# Editing a nanobody against ribosomal protein bS20

The surface this nanobody covers on bS20, a protein of the bacterial small ribosomal subunit, is almost entirely helical. It runs along the C-terminal helix, where alanines lie among histidine, serine and arginine side chains, and extends onto a neighboring helix.

Target sequence: MANIKQQKKRIRLAEKQRLRNRHAKSSIKTLFKRLEAQVADGQTDEAARTATFLTSRIDKAAAKGVLHKNNAAHKKSRVAHTLARLSA

Starting nanobody: EVQLVESGGGLVQAGGSLRLSCAASGFGFEWYTMGWYRQAPGKQRVVVASIGILGNTDYANSVKGRFTISRDNAKNTVYLQMNSLKPEDTAVYYCARLAVGRRGLETSWGQGTQVTVSS

Predicted structure:
């Protein structure tokens, strides 16, 4: 009886973590789409805020193990390059 | 103090090649995304290439397949190999350190090196 309860709790916790990871990755994808649209439209102030928020979300995802550190580094380079298109 | 010093610019005929170098000092070079920008007369300064801390690269569409950015962390140096040069590549080329801060992209610049491509 106690073994079965502990096993069910472990399954529920693992599924909850899997869903949280999926939501974090989906949020990052959405923020990239927003950033790229803002840059394409010349929305300098909006793009700067989005890039800062997106960078923070990438760093948090890497810290929690949702993203591999190499993946996070690539995404952060892409943020910098995308934002750079607004002109210096 | 952040210092970025570009070299390798010059006059070259269309179809030719140049290699730009940027010597960096005054900061932890290996921890920053580095880039190359260019500014043609009367135009805005625009990014042409960037390279991340793991060597991952990104390029402007106008230079893809012709330009290659690279870095040597042991020498604190970033390079731009420019092949198949066209007259429209004529510009002052600037090395840049790139960081995303609270107010967007924070960029430190070098002095620039002139590249002139004759037809």
């Amino acid at each position: 009886m106690a073994n079965i309860k502990q096993q069910k709790k472990r399954i529920r916790l693992a599924e909850k973590q899997r869903l949280r990871n999926r939501h974090a990755k989906s949020s990052i994808k959405t923020l990239f789409k927003r950033l790229e649209a803002q840059v394409a439209d010349g929305q300098t102030d909006e793009a700067a805020r989005t890039a800062t928020f997106l960078t923070s979300r990438i760093d948090k995802a890497a810290a929690k193990g949702v993203l591999h550190k190499n993946n996070a580094a690539h995404k952060k380079s892409r943020v910098a390059h995308t934002l750079a298109r607004l002109s210096a | 103090e952040v210092q970025l010093v570009e070299s390798g610019g010059g006059l070259v005929q269309a179809g030719g090649s140049l290699r730009l170098s940027c010597a960096a000092s005054g900061f932890g070079f290996e921890w920053y995304t580095m880039g190359w920008y260019r500014q043609a007369p009367g135009k805005q300064r625009v990014v042409v290439a960037s390279i991340g801390i793991l060597g991952n690269t990104d390029y402007a569409n106008s230079v893809k397949g012709r330009f290659t950015i690279s870095r040597d962390n042991a020498k604190n140096t970033v390079y731009l190999q420019m092949n198949s040069l066209k007259p429209e590549d004529t510009a002052v080329y600037y090395c840049a350190r790139l960081a995303v801060g609270r107010r967007g992209l924070e960029t430190s610049w070098g002095q620039g090196t002139q590249v002139t491509v004759s037809s």

All structures and binding changes described here are computed predictions, not experimental observations. Residues are numbered sequentially along each chain, without an antibody numbering scheme. Each candidate makes one edit to the working design, the best binder so far, and is compared with it.

## Candidate 1: S50L

The binder's S50, in CDR2, donates or accepts a hydrogen bond with target H81. The predicted call on S50L is far better.

Leucine rests against target H81, A84 and R85. Elsewhere, binder W31 meets target N70 and binder T33 gains a backbone hydrogen bond to target S77, while binder D58 loses contact with H81. A larger, nonpolar side chain probably covers this part of the helix better than serine can. S50L is carried forward.

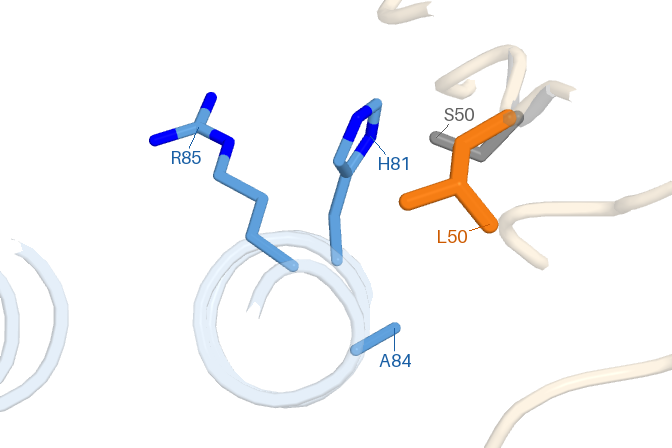
S50L with the old binder overlaid on the new pose, showing the old side chain in gray, the new one in orange and target H81, A84 and R85 in blue. Each close-up shows one of several predicted models, with close polar atoms joined by dashes; the text goes by what most predictions agree on, which may be fewer bonds.

## Candidate 2: L54D

In the working design, CDR2 residue L54 lies against target H74. Engineered into this design, L54D is predicted to tighten binding.

Aspartate keeps that contact and adds a hydrogen bond to H74. The likely advantage is that a carboxylate can accept a bond from the histidine ring, which leucine cannot do. L54D joins S50L in the working design.

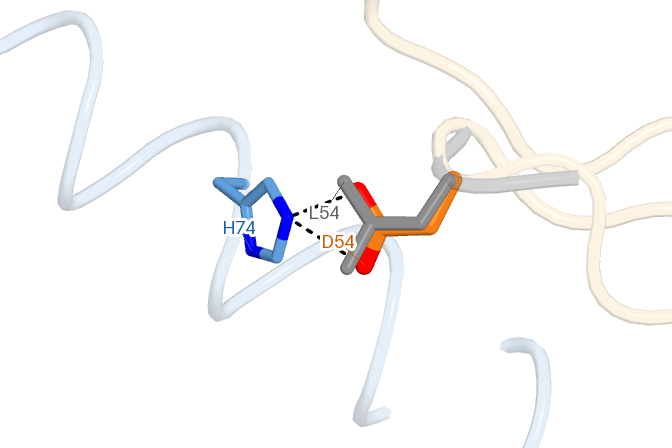
L54D beside target H74.

## Candidate 3: R102L

R102, in the binder's CDR3, only grazes target T52. For the binder carrying R102L, modelled association is on par with the working design.

Leucine is just as peripheral to T52, so neither a charged nor a nonpolar side chain seems to have much to work with here. R102 stays.

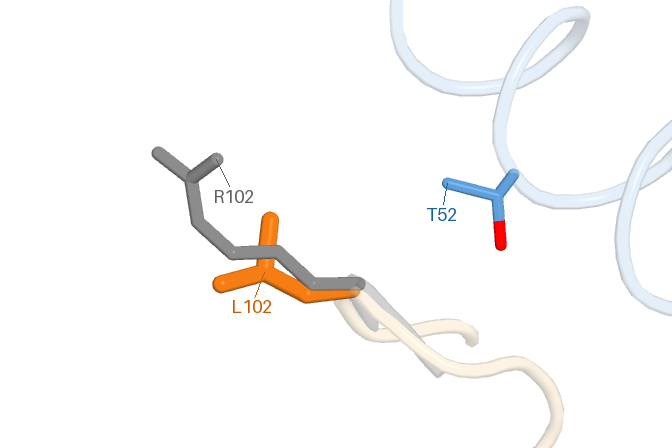
R102L near target T52.

## Candidate 4: L105E

CDR3 residue L105 covers target A80, L83 and A84. The computed call on L105E is no appreciable difference.

Of those contacts, glutamate retains only L83. Binder G101 and G104 lose their backbone hydrogen bonds to target T52, and binder D54 no longer nestles against target H74. In return, binder T33 hydrogen-bonds to target H81 and binder L98 meets target A80. These gains may offset the losses. The edit is not kept.

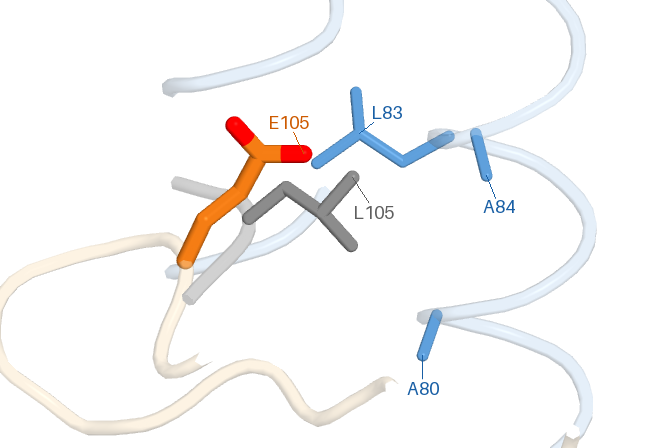
L105E with target A80, L83 and A84.

## Candidate 5: G101I

G101, in CDR3, forms a backbone hydrogen bond to target T52. Built into the working design, G101I is predicted to loosen binding greatly.

Isoleucine finds no lasting contact with the target. Binder G104 also loses its bond to T52, and binder V100 parts from target A51. A bulky side chain that branches close to the backbone may be incompatible with the shape of this loop. G101 stays.

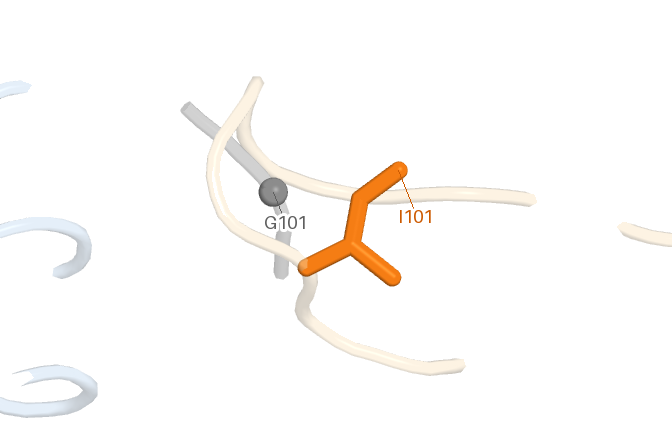
G101I, with no target residue near enough to be drawn.

## Candidate 6: T33Q

T33, in CDR1, forms side-chain and backbone hydrogen bonds with target S77 and leans on target H81. With T33Q, predicted association is strongly disfavored relative to the working design.

Glutamine hydrogen-bonds to S77 and H81 and contacts target A80 and H81, but the position's bonds involving backbone disappear. Binder I53 and D58 gain contacts, whereas binder V47 leaves target S87 and A88, and binder D54 loses its bond to target H74. The longer side chain probably shifts the binder out of a close fit that threonine allows. T33 is retained.

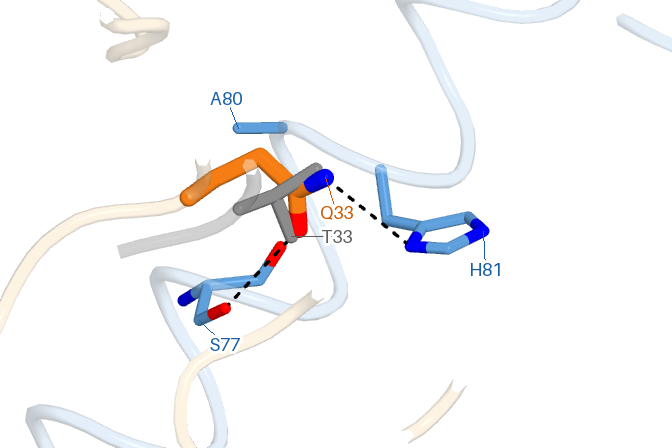
T33Q with target S77, A80 and H81.

## Candidate 7: L50K

The binder's L50 sits against target H81 and A84. For L50K, the predicted call is far worse.

The complex cannot be modelled reliably, so lysine's contacts are unknown. Plausibly, a positive charge is costly to bury here, especially near target R85. L50 stays.

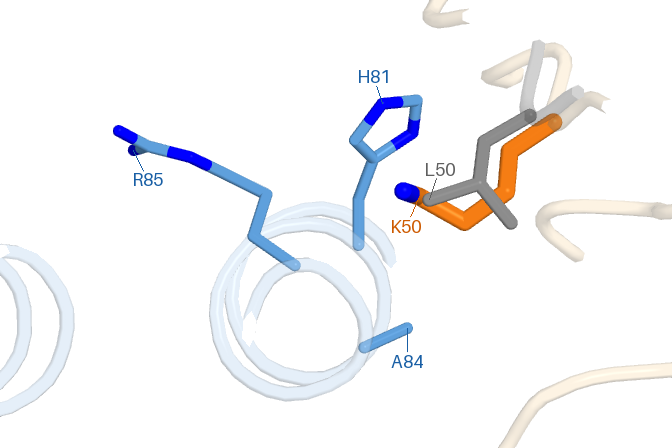
L50K with target H81, A84 and R85.

## Candidate 8: A99K

A99, in CDR3, makes only glancing contact with target A80. Introduced into the working design, A99K is expected to preserve binding.

Lysine likewise just brushes A80, which suggests that its extra length and charge are accommodated away from the interface. The edit is not carried forward.

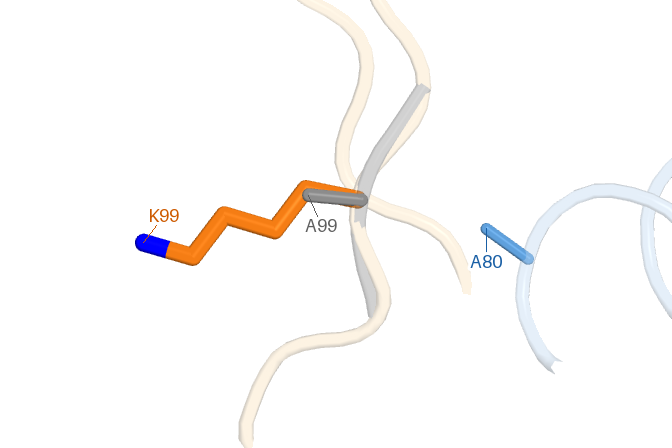
A99K near target A80.

## Candidate 9: L50D

This edit puts aspartate in place of the CDR2 leucine that contacts target H81 and A84. For the binder carrying L50D, computed association is much less favorable than for the working design.

No dependable placement of the binder emerges. Aspartate presumably gives up leucine's nonpolar coverage and pays to shed its surrounding water. Taken with L50K, this suggests that the position dislikes charge of either sign. Leucine remains.

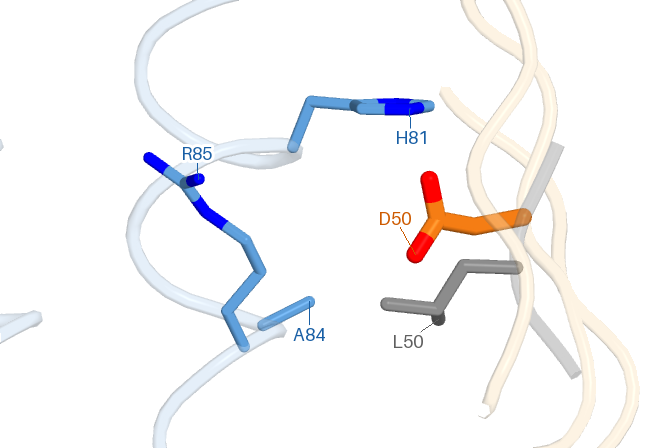
L50D with target H81, A84 and R85.

## Candidate 10: I51Q

I51, in CDR2, scarcely reaches target H81. The modelled call on I51Q is about the same.

Glutamine stays on the margin too, although neighboring binder G52 gains a backbone hydrogen bond to H81. A new bond need not help, perhaps because it replaces one made with water. I51 is kept.

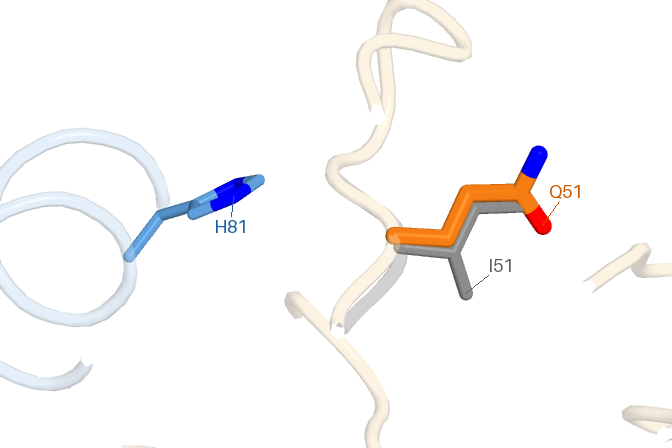
I51Q near target H81.

## Candidate 11: L50F

Here phenylalanine replaces binder L50, which lies on target H81 and A84. Engineered into the working design, L50F is predicted to loosen binding.

The ring touches the same residues, so the contacts alone do not explain the decline. The penalty is smaller than for lysine or aspartate, suggesting that nonpolar character suits the site but leucine's shape fits better. The working design keeps L50.

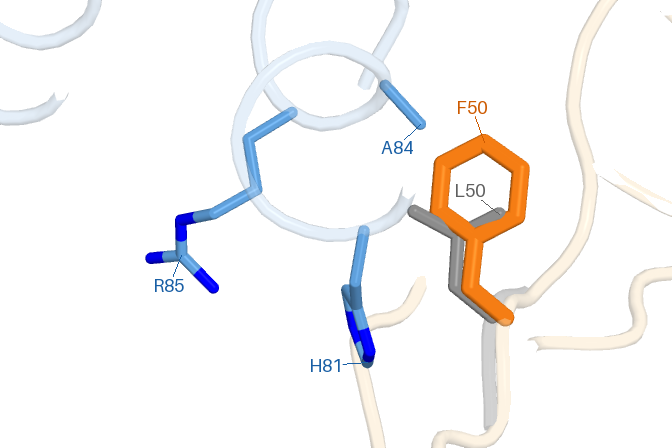
L50F with target H81, A84 and R85.

## Candidate 12: R103H

R103, in CDR3, lies at the fringe of target T52. For the binder carrying R103H, predicted association matches that of the working design.

Histidine has equally little contact with T52, so this side chain probably contributes little to the interface. The edit is set aside.

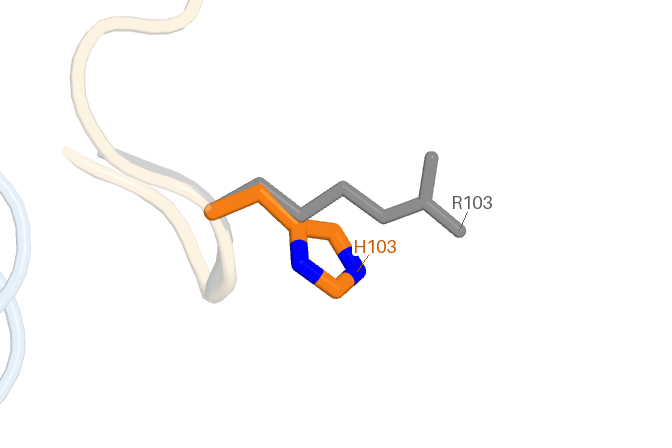
R103H, with no target residue close enough to appear.

## Candidate 13: R102T

Threonine now replaces binder R102, which only skims target T52. The computed call on R102T is no real difference.

The contact remains faint. Arginine, leucine and threonine all fare alike, as expected of a position that mostly faces solvent. R102 stays.

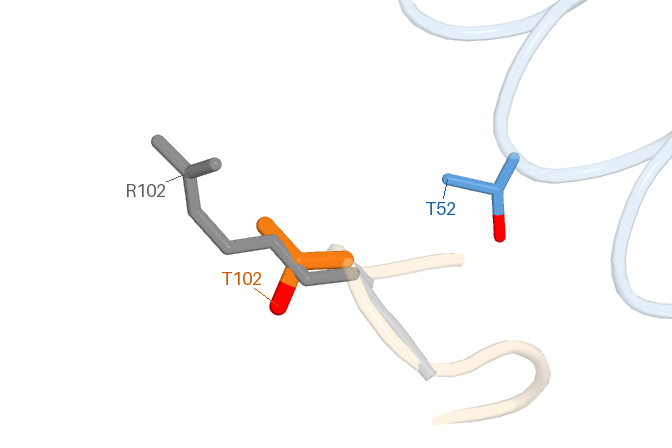
R102T near target T52.

## Candidate 14: I53D

I53, in CDR2, rests on target H74 and S77. Placed in the working design, I53D is predicted to tighten binding.

Aspartate keeps both contacts and hydrogen-bonds to both residues, while binder D54 gives up its own bond to H74. The exchange probably pays because position 53 can engage the histidine and the serine together, which isoleucine's hydrocarbon side chain cannot do through hydrogen bonds. I53D is carried forward with S50L and L54D.

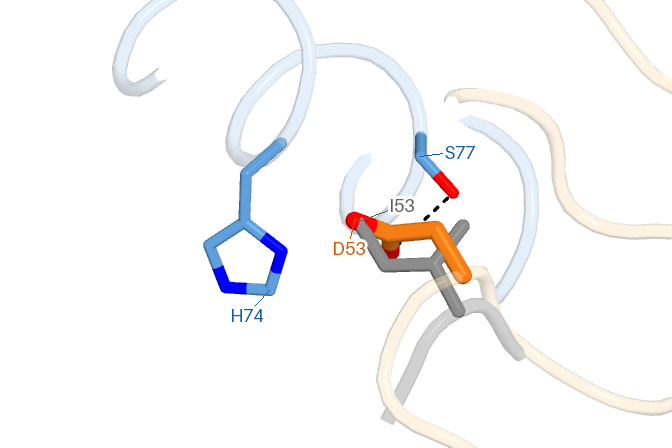
I53D with target H74 and S77.

## Candidate 15: L98V

L98, in CDR3, lightly brushes target A80 and A84. With L98V, modelled association is level with the working design.

Valine settles against A80 and binder L50 reaches target R85, but binder L105 loses its contact with A80. The packing seems to be redistributed with no net gain. L98 is retained.

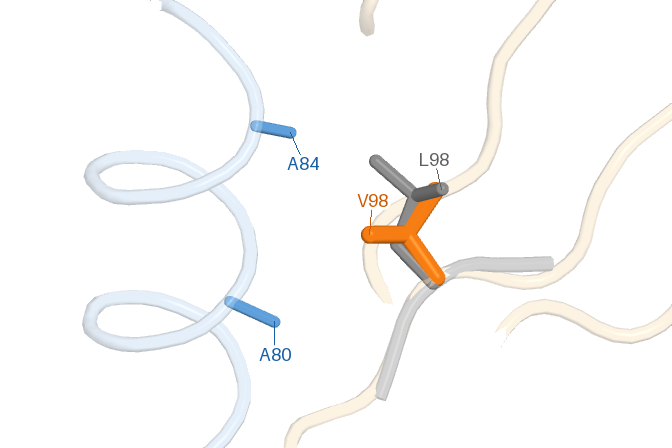
L98V with target A80 and A84.

## Candidate 16: G101N

Asparagine replaces binder G101, which has a backbone hydrogen bond to target T52. Engineered into the working design, G101N is predicted to preserve binding.

Asparagine only grazes target T55. The bonds from binder positions 101 and 104 to T52 disappear, and binder V100 trades target A51 for K76. G101I loses the same contacts, so those losses cannot alone explain its large penalty. Asparagine adopts glycine-like backbone angles more readily than isoleucine, which may account for the difference, as may the new K76 contact. G101 stays.

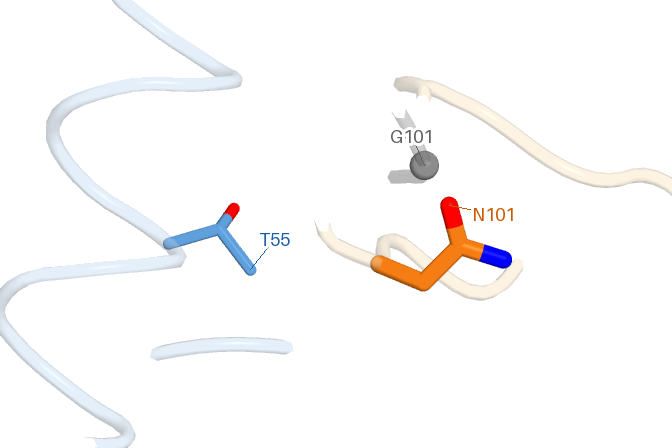
G101N near target T55.

## The design carrying S50L, I53D and L54D

The best design overall combines these CDR2 edits. It is predicted to bind far better than the starting nanobody, and its interface is modelled with confidence.

Final nanobody: EVQLVESGGGLVQAGGSLRLSCAASGFGFEWYTMGWYRQAPGKQRVVVALIGDDGNTDYANSVKGRFTISRDNAKNTVYLQMNSLKPEDTAVYYCARLAVGRRGLETSWGQGTQVTVSS

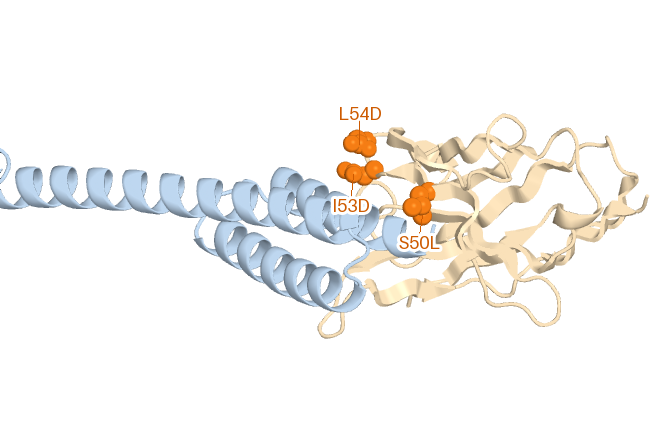
The whole final complex, with the target in pale blue, the binder in pale orange and the side chains changed by S50L, I53D and L54D as orange spheres.

## What this target wants from a binder

The predictions favor a medium-sized nonpolar side chain at binder position 50, over target H81 and A84. Leucine is the best of those tried, phenylalanine is worse, and serine, lysine and aspartate are far worse. Around target H74 and S77, they favor short hydrogen-bonding side chains: aspartate at binder positions 53 and 54, and threonine at 33.

The rest of the modelled interface surrounds this center. Binder W31 covers target N70 and A73, binder V47 meets target S87 and A88, and binder D58 bonds to target H81 and forms a salt bridge with R85. In CDR3, V100 lies over target A51, V79 and A80, and L105 over target A80, L83 and A84. Of these binder positions only 105 is varied, and it tolerates glutamate, so the preferences of the others remain untested.

The predictions argue against charge at binder position 50, the longer glutamine at 33 and isoleucine at 101, where glycine or asparagine serves. The edits tried at the marginal positions 51, 98, 99, 102 and 103 leave expected binding about the same.